A tryptophan in a loop is the most distinctive residue of this site on the DUF5615 family PIN-like protein from Rubrivirga. Beside it runs a helix bearing glutamates, an arginine and small alanines. The binder is a nanobody, numbered sequentially along its chain.

Target: MRVLLDENVPRKLKREFSSEHEVVTVQEHGWSGVLNGELLRAADAEFEAFVTLDRGIEYQQDRSRLTLRVVIIRAFSDKLEDLVPLAPSVQVALARLAPGGLAHVSG

Starting nanobody: QVQLQESGGGLVQPGGSLRLSCAASGTSDIIFYIGWYRQAPGKERELVASILSSGATRYAESVEGRFTISRDNVKNTLYLQMNSLKPEDTAMYYCRDFLENSWGQGTQVTVSS

Modelled complex:
Amino acid sequence: MRVLLDENVPRKLKREFSSEHEVVTVQEHGWSGVLNGELLRAADAEFEAFVTLDRGIEYQQDRSRLTLRVVIIRAFSDKLEDLVPLAPSVQVALARLAPGGLAHVSG
Amino acid sequence: QVQLQESGGGLVQPGGSLRLSCAASGTSDIIFYIGWYRQAPGKERELVASILSSGATRYAESVEGRFTISRDNVKNTLYLQMNSLKPEDTAMYYCRDFLENSWGQGTQVTVSS
Repeated sequence: MRVLLDENVPRKLKREFSSEHEVVTVQEHGWSGVLNGELLRAADAEFEAFVTLDRGIEYQQDRSRLTLRVVIIRAFSDKLEDLVPLAPSVQVALARLAPGGLAHVSG
Repeated sequence: QVQLQESGGGLVQPGGSLRLSCAASGTSDIIFYIGWYRQAPGKERELVASILSSGATRYAESVEGRFTISRDNVKNTLYLQMNSLKPEDTAMYYCRDFLENSWGQGTQVTVSS
């Protein structure tokens, strides 16, 4: 699955995804600083999933026309050590989500 | 349906400049996400540059600093200013609307002495 990691996700989290996924960060894709509404629309054209720490996306963004899957990580902190244990759950969520679906993953 | 028409290709010497245009028709809406691809003989089509309606841009590493993508939202037209052209830039250049997955027919750029 082609997966985009939001700017707030540490890039080292990429290491925790199985090789079947093509994982790219917002920064690597050249979209640093792009606002959420525009970011989701652009990502829908090139990616199958978007992974973020921003809990506001669920309520602040209109995703009704998008097929992009969204996974919101609800960790104790934004530090890599708190995110790595959740990576298996993120990948399970990606496998279970229908197009346009949203899931929360918490520790 | 969005229809894309490229123009501005041609034969140019190394170090020269060209400006490509891509006119969009079949829609009154501003194209949200649009860009340029190129394909050299025997190679895969590759992204050259892209631009969001907000003005956010992305460039292939091989063209950064030499090429500039821009857009005119009133005319619904995309541009690629190509400076310091090299023989390696020789390719068919295509315009793409990312959301509609629409392509133009291409315009040939040939850089040769």

All structures here are computed models, and every binding outcome is a prediction drawn from them, with nothing measured. Each variant mutates the baseline, the best design so far, and is compared with it.

## Variant 1

Problem: What happens when the binder's Tyr33, in CDR1, changes to Phe?

Solution: The mutation is predicted to weaken binding. Tyr33 rests against the target's Trp31, Ala42 and Glu46 and hydrogen-bonds to Glu46. Phe lacks the hydroxyl, and the model cannot place the variant reliably, which suggests that this bond helps anchor the binder.

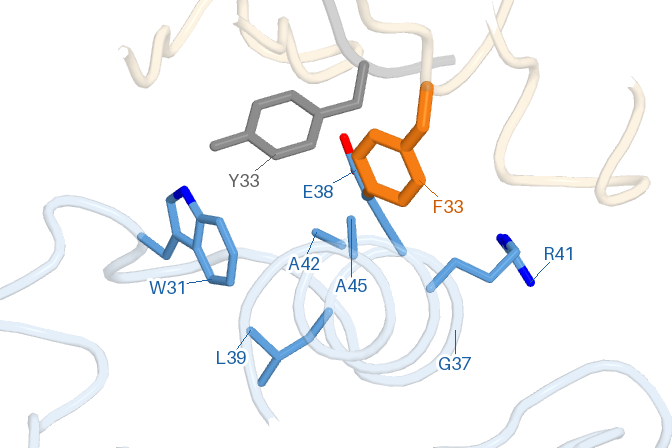
Tyr33 to Phe near the target's Trp31, Arg41 and Ala42, with the old side chain gray, the new one orange and target residues blue. Only one of the repeated predictions is pictured each time, with dashes for its possible hydrogen bonds; the text goes by what most predictions agree on, which may be fewer bonds.

## Variant 2

Problem: How does the binder fare with Leu52 to Tyr, in CDR2?

Solution: Predicted affinity is lower. Leu52 nestles against the target's Val34, Glu38 and Ala42, whereas Tyr yields no dependable complex. The ring may be too bulky for this largely nonpolar patch.

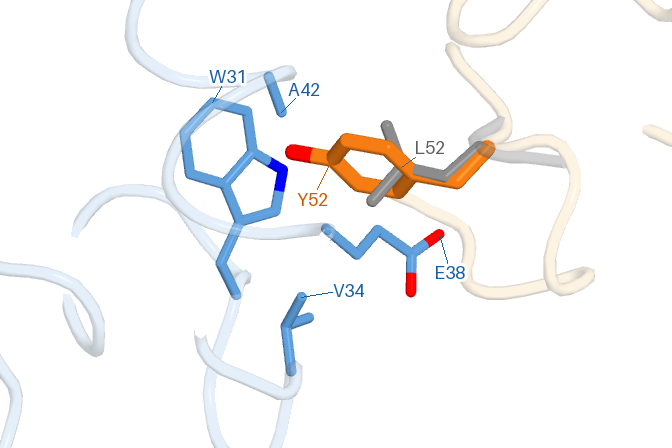
Leu52 to Tyr, overlaid on the baseline pose, with the target's Trp31, Val34, Glu38 and Ala42.

## Variant 3

Problem: What follows from Ser53 to His in the binder's CDR2?

Solution: This variant is expected to be a stronger binder and becomes the baseline. Both Ser and His only graze the target's Glu38. Elsewhere, the binder's Arg58 gains a salt bridge to the target's Glu46, so the benefit may be indirect.

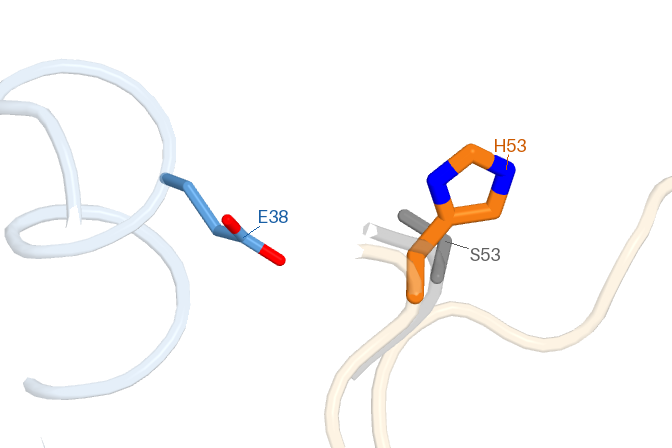
Ser53 to His beside the target's Glu38.

## Variant 4

Problem: In CDR3, the binder's Phe98 changes to Val. What is the effect?

Solution: By the model, the variant is far less likely to bind. Phe98 lies against the target's Glu46, and with Val no convincing pose emerges. This baseline may depend on the ring's reach.

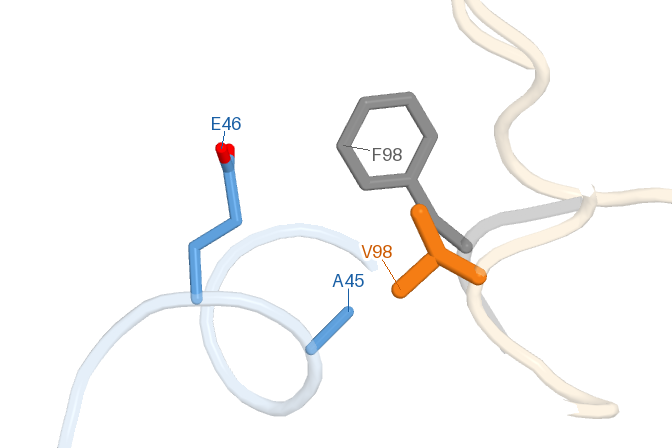
Phe98 to Val, overlaid on the baseline pose, with the target's Ala45 and Glu46.

## Variant 5

Problem: What does Thr57 to Val do in the binder's CDR2?

Solution: It is predicted to weaken binding. The mutation trades a hydroxyl for a methyl, but either residue merely brushes the target's Gly30, so the contacts leave the result unexplained.

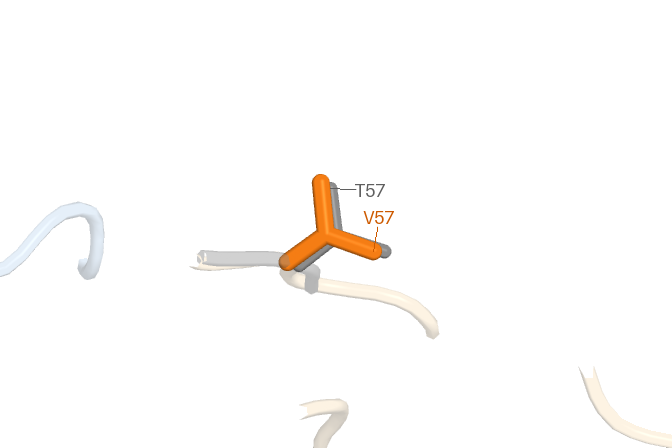
Thr57 to Val, with no target residue near enough to draw.

## Variant 6

Problem: How does Arg58 to Lys, also in CDR2, affect the binder?

Solution: A weaker binder is expected. Lys still lies against the target's His29 and hydrogen-bonds to it, but the salt bridge to Glu46 disappears. Arginine's longer, forked side chain probably spans these partners more easily.

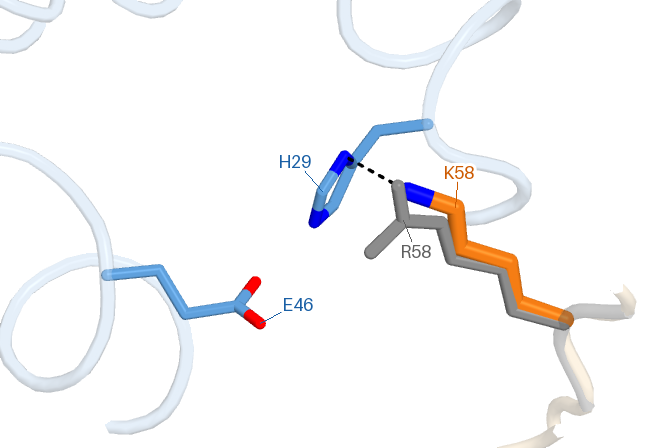
Arg58 to Lys with the target's His29 and Glu46.

## Variant 7

Problem: What comes of Phe32 to Val in the binder's CDR1?

Solution: Predicted affinity is higher, and Val32 joins the baseline. Phe touches the target's Glu38, Arg41 and Ala42, while Val retains only Arg41. Lost contacts do not explain a gain, though a compact side chain may sit more comfortably against the helix.

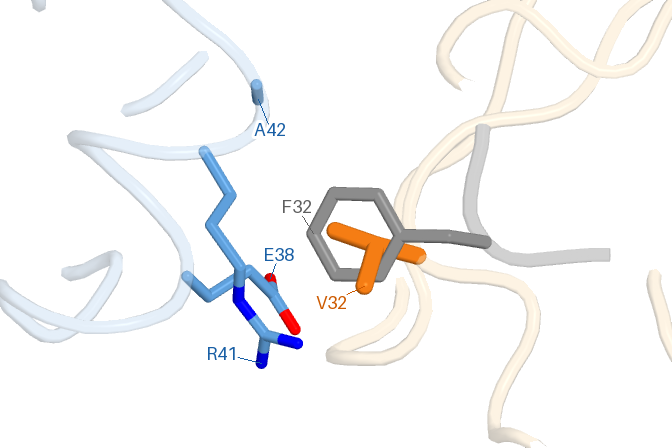
Phe32 to Val with the target's Glu38, Arg41 and Ala42.

## Variant 8

Problem: In CDR3, how does the binder respond to Leu99 to Gln?

Solution: Predicted affinity is about the same, so the baseline keeps Leu. Leu leans on the target's Arg41, whereas Gln hydrogen-bonds to that residue's backbone. The exchange appears roughly even.

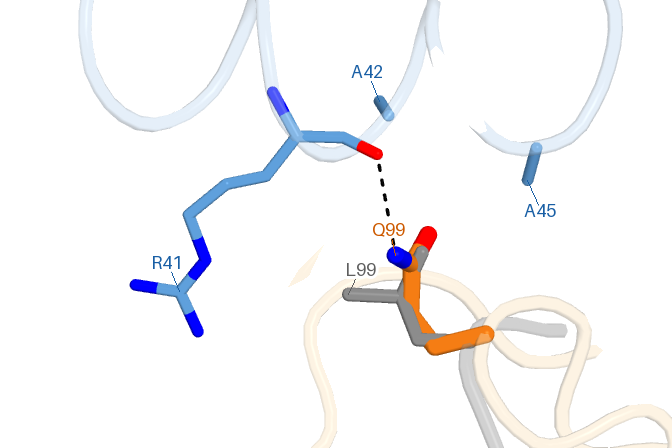
Leu99 to Gln with the target's Arg41, Ala42 and Ala45.

## Variant 9

Problem: What results from combining Phe98 to Ser and Leu99 to Glu in the binder's CDR3?

Solution: The pair is predicted to weaken binding greatly. Phe98 by now only skims the target's Ala45 and Glu46, while Ser settles against Ala45. Glu99 keeps the contact with Arg41 and adds a salt bridge to it. The target's Glu38 gains contact with the binder's Val32 but loses Leu52. These shifts do not explain so large a drop, and neither mutation can be blamed individually.

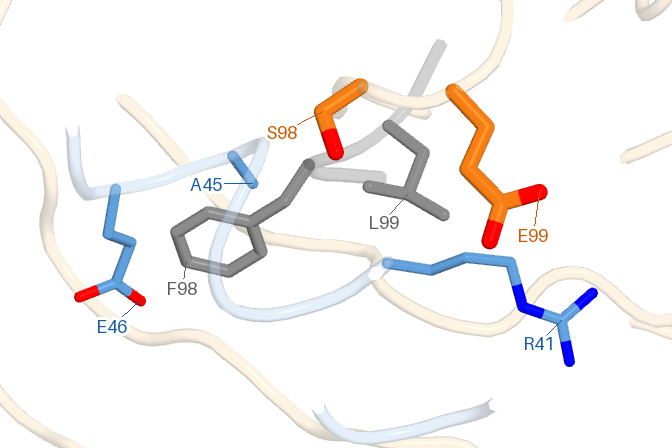
Phe98 to Ser and Leu99 to Glu with the target's Arg41, Ala45 and Glu46.

## Variant 10

Problem: How does the binder fare with Ile34 to Leu in CDR1 plus Phe98 to Val in CDR3?

Solution: The model makes this variant more likely to bind, and both mutations are carried forward. Neither Ile34 nor Leu34 touches the target consistently. Val98 grazes the target's Ala45 but gives up Phe's slight contact with Glu46, and the binder's Val32 now meets Glu38.

The same Val98 fared badly in variant 4, so its effect seems to depend on context. Val32, Leu34 or both may make the ring dispensable, but the credit cannot be divided.

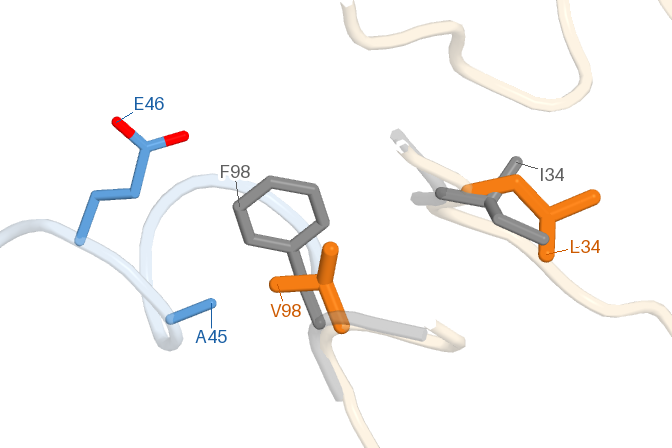
Ile34 to Leu and Phe98 to Val, with the target's Ala45 and Glu46.

## Variant 11

Problem: What happens to the binder with Ser54 to Val in CDR2 and Leu99 to Tyr in CDR3?

Solution: Predicted affinity is much lower. In the baseline, Ser54 makes backbone and side-chain hydrogen bonds with the target's Glu38, and Leu99 rests on Arg41. The variant has no reliable pose. Losing the serine hydroxyl is a plausible cause, but the bulkier Tyr may also contribute.

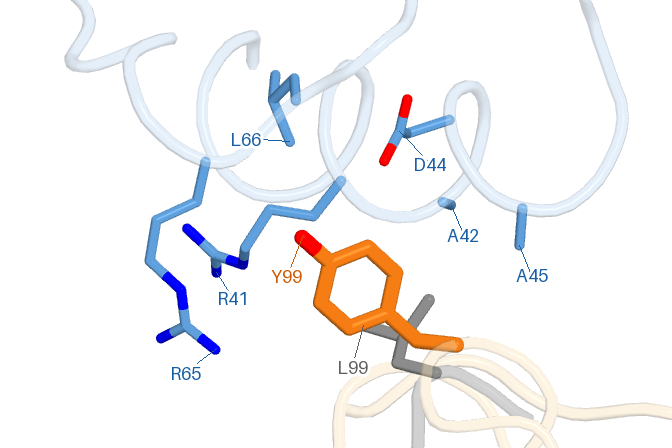
Leu99 to Tyr near the target's Arg41, Ala42, Asp44 and Ala45.

## Variant 12

Problem: What is the effect of Ser54 to Glu in the binder?

Solution: The variant is expected to bind more weakly. Glu keeps the backbone hydrogen bond with the target's Glu38, lies against Leu35 and Glu38, and bonds to the Leu35 backbone. The binder's His53 also gains a backbone bond with Glu38, while Leu52 loses touch with it. However, serine's side-chain bond gives way to a negative charge close to Glu38, and repulsion probably outweighs the additions.

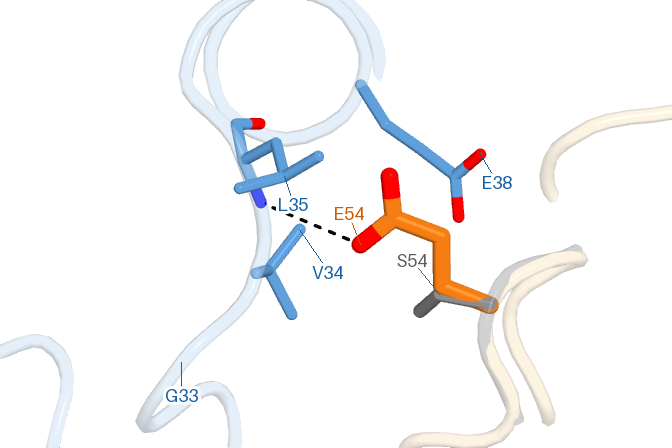
Ser54 to Glu with the target's Val34, Leu35 and Glu38.

## Variant 13

Problem: What about Ser54 to Asp at the same binder position?

Solution: A far weaker binder is expected, and the model finds no trustworthy placement. Asp would replace serine's hydrogen-bond donor with a negative charge beside the target's Glu38. Being shorter than Glu, it may be less able to turn that charge away.

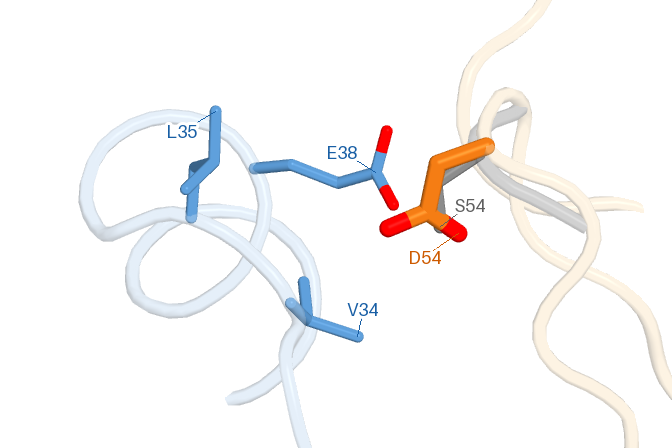
Ser54 to Asp, overlaid on the baseline pose, with the target's Val34, Leu35 and Glu38.

## Variant 14

Problem: How do Leu52 to Phe and Arg58 to Thr together affect the binder's CDR2?

Solution: They are predicted to weaken binding sharply. In the baseline, Leu52 fits against the target's Trp31, Val34, Glu38 and Ala42, and Arg58 lies along His29, hydrogen-bonding to its backbone and side chain. The variant's pose is uncertain. Phe may crowd the patch, as Tyr seemed to, and Thr may fall short of His29, but these effects cannot be separated.

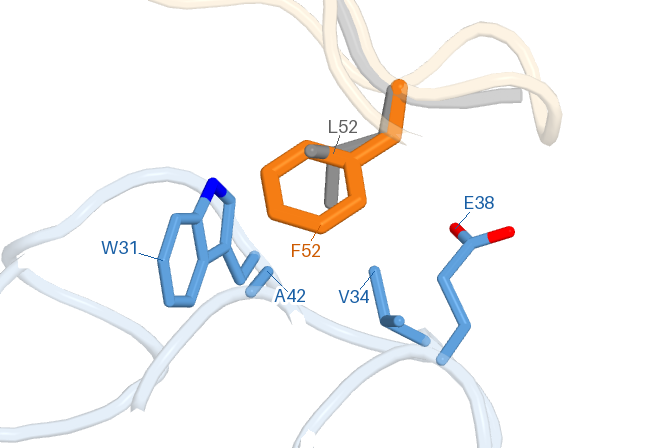
Leu52 to Phe, overlaid on the baseline pose, with the target's Trp31, Val34, Glu38 and Ala42.

## Variant 15

Problem: What follows from Ser54 to His in the binder's CDR2?

Solution: This variant is much less likely to bind, by the model, and gives no credible complex. His can donate a hydrogen bond and carries no negative charge, so repulsion cannot explain every loss here. Serine's small size and hydroxyl position probably both suit its bonds with the target's Glu38.

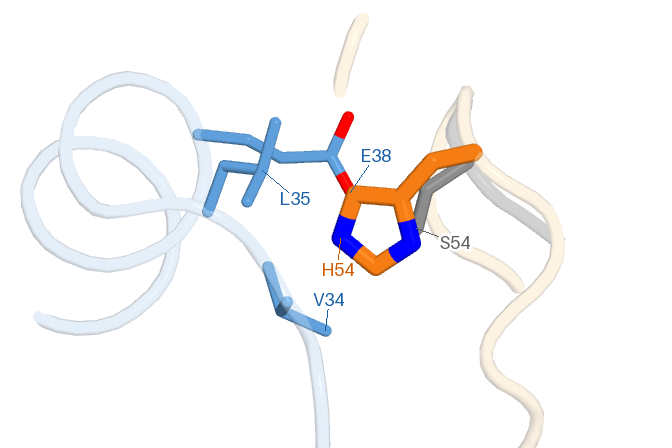
Ser54 to His, overlaid on the baseline pose, with the target's Val34, Leu35 and Glu38.

## Variant 16

Problem: What does Leu99 to Glu do on its own in the binder's CDR3?

Solution: It is predicted to strengthen binding and enters the baseline. Like Leu, Glu lies against the target's Arg41, and it adds a salt bridge. The binder's Ile30 gains a backbone hydrogen bond with Arg41, although Tyr33 no longer presses against Glu46, nor Leu52 against Glu38.

Charge pairing probably helps, since neutral Gln made little difference on an earlier baseline. The drop in variant 9 may therefore reflect Ser98 or its different background.

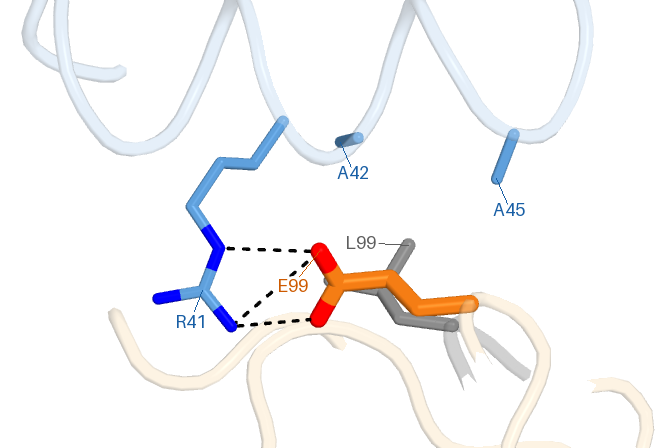
Leu99 to Glu with the target's Arg41, Ala42 and Ala45.

## Variant 17

Problem: How does the binder fare with Tyr33 to His in CDR1?

Solution: Predicted affinity is far lower. Tyr33 sits against the target's Trp31, Ala42 and Ala45 and hydrogen-bonds to Glu46. The smaller His loses that bond and only brushes Trp31, Ala42 and Glu46. Taken with the Phe result, this suggests that the position needs both the large ring and its hydroxyl.

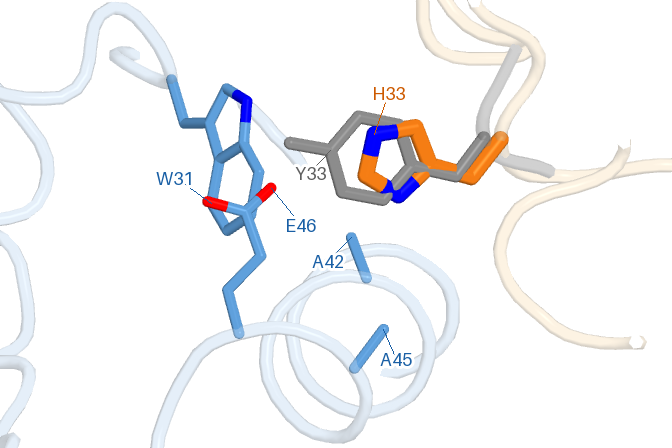
Tyr33 to His with the target's Trp31, Ala42, Ala45 and Glu46.

## What the target wants

The best design is variant 16, which carries Phe32 to Val, Ile34 to Leu, Ser53 to His, Phe98 to Val and Leu99 to Glu. It is expected to be a far stronger binder than the starting nanobody, and its interface is modeled with confidence.

Final nanobody: QVQLQESGGGLVQPGGSLRLSCAASGTSDIIVYLGWYRQAPGKERELVASILHSGATRYAESVEGRFTISRDNVKNTLYLQMNSLKPEDTAMYYCRDVEENSWGQGTQVTVSS

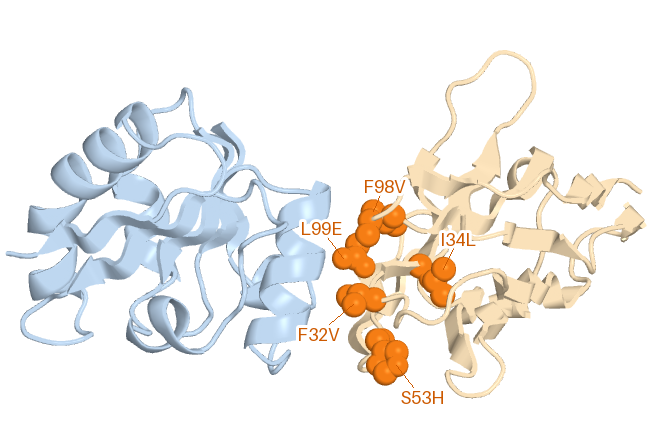
The final complex, with the target pale blue, the binder pale orange and side chains that differ from the start as orange spheres.

The predictions favor a binder that covers the target's Trp31 and Ala42 with nonpolar surface and gives the nearby charged residues suitable partners. The binder's Tyr33 does both, its ring meeting those residues and its hydroxyl reaching Glu46. Aliphatic Leu52 covers Trp31, Val34 and Ala42, with Ala56 also against Trp31. Small, polar Ser54 hydrogen-bonds to Glu38, and long Arg58 reaches His29.

Around the target's Arg41, the models prefer compact Val32 and acidic Glu99, supported by a backbone bond from Ile30. The binder's Leu34, His53, Thr57 and Val98 touch the target little if at all, and Val98 is favored only alongside Val32 and Leu34.

The predictions argue against aromatic rings at binder position 52, acidic or larger side chains at 54, shorter ones at 58, and losing the tyrosine ring or hydroxyl at 33.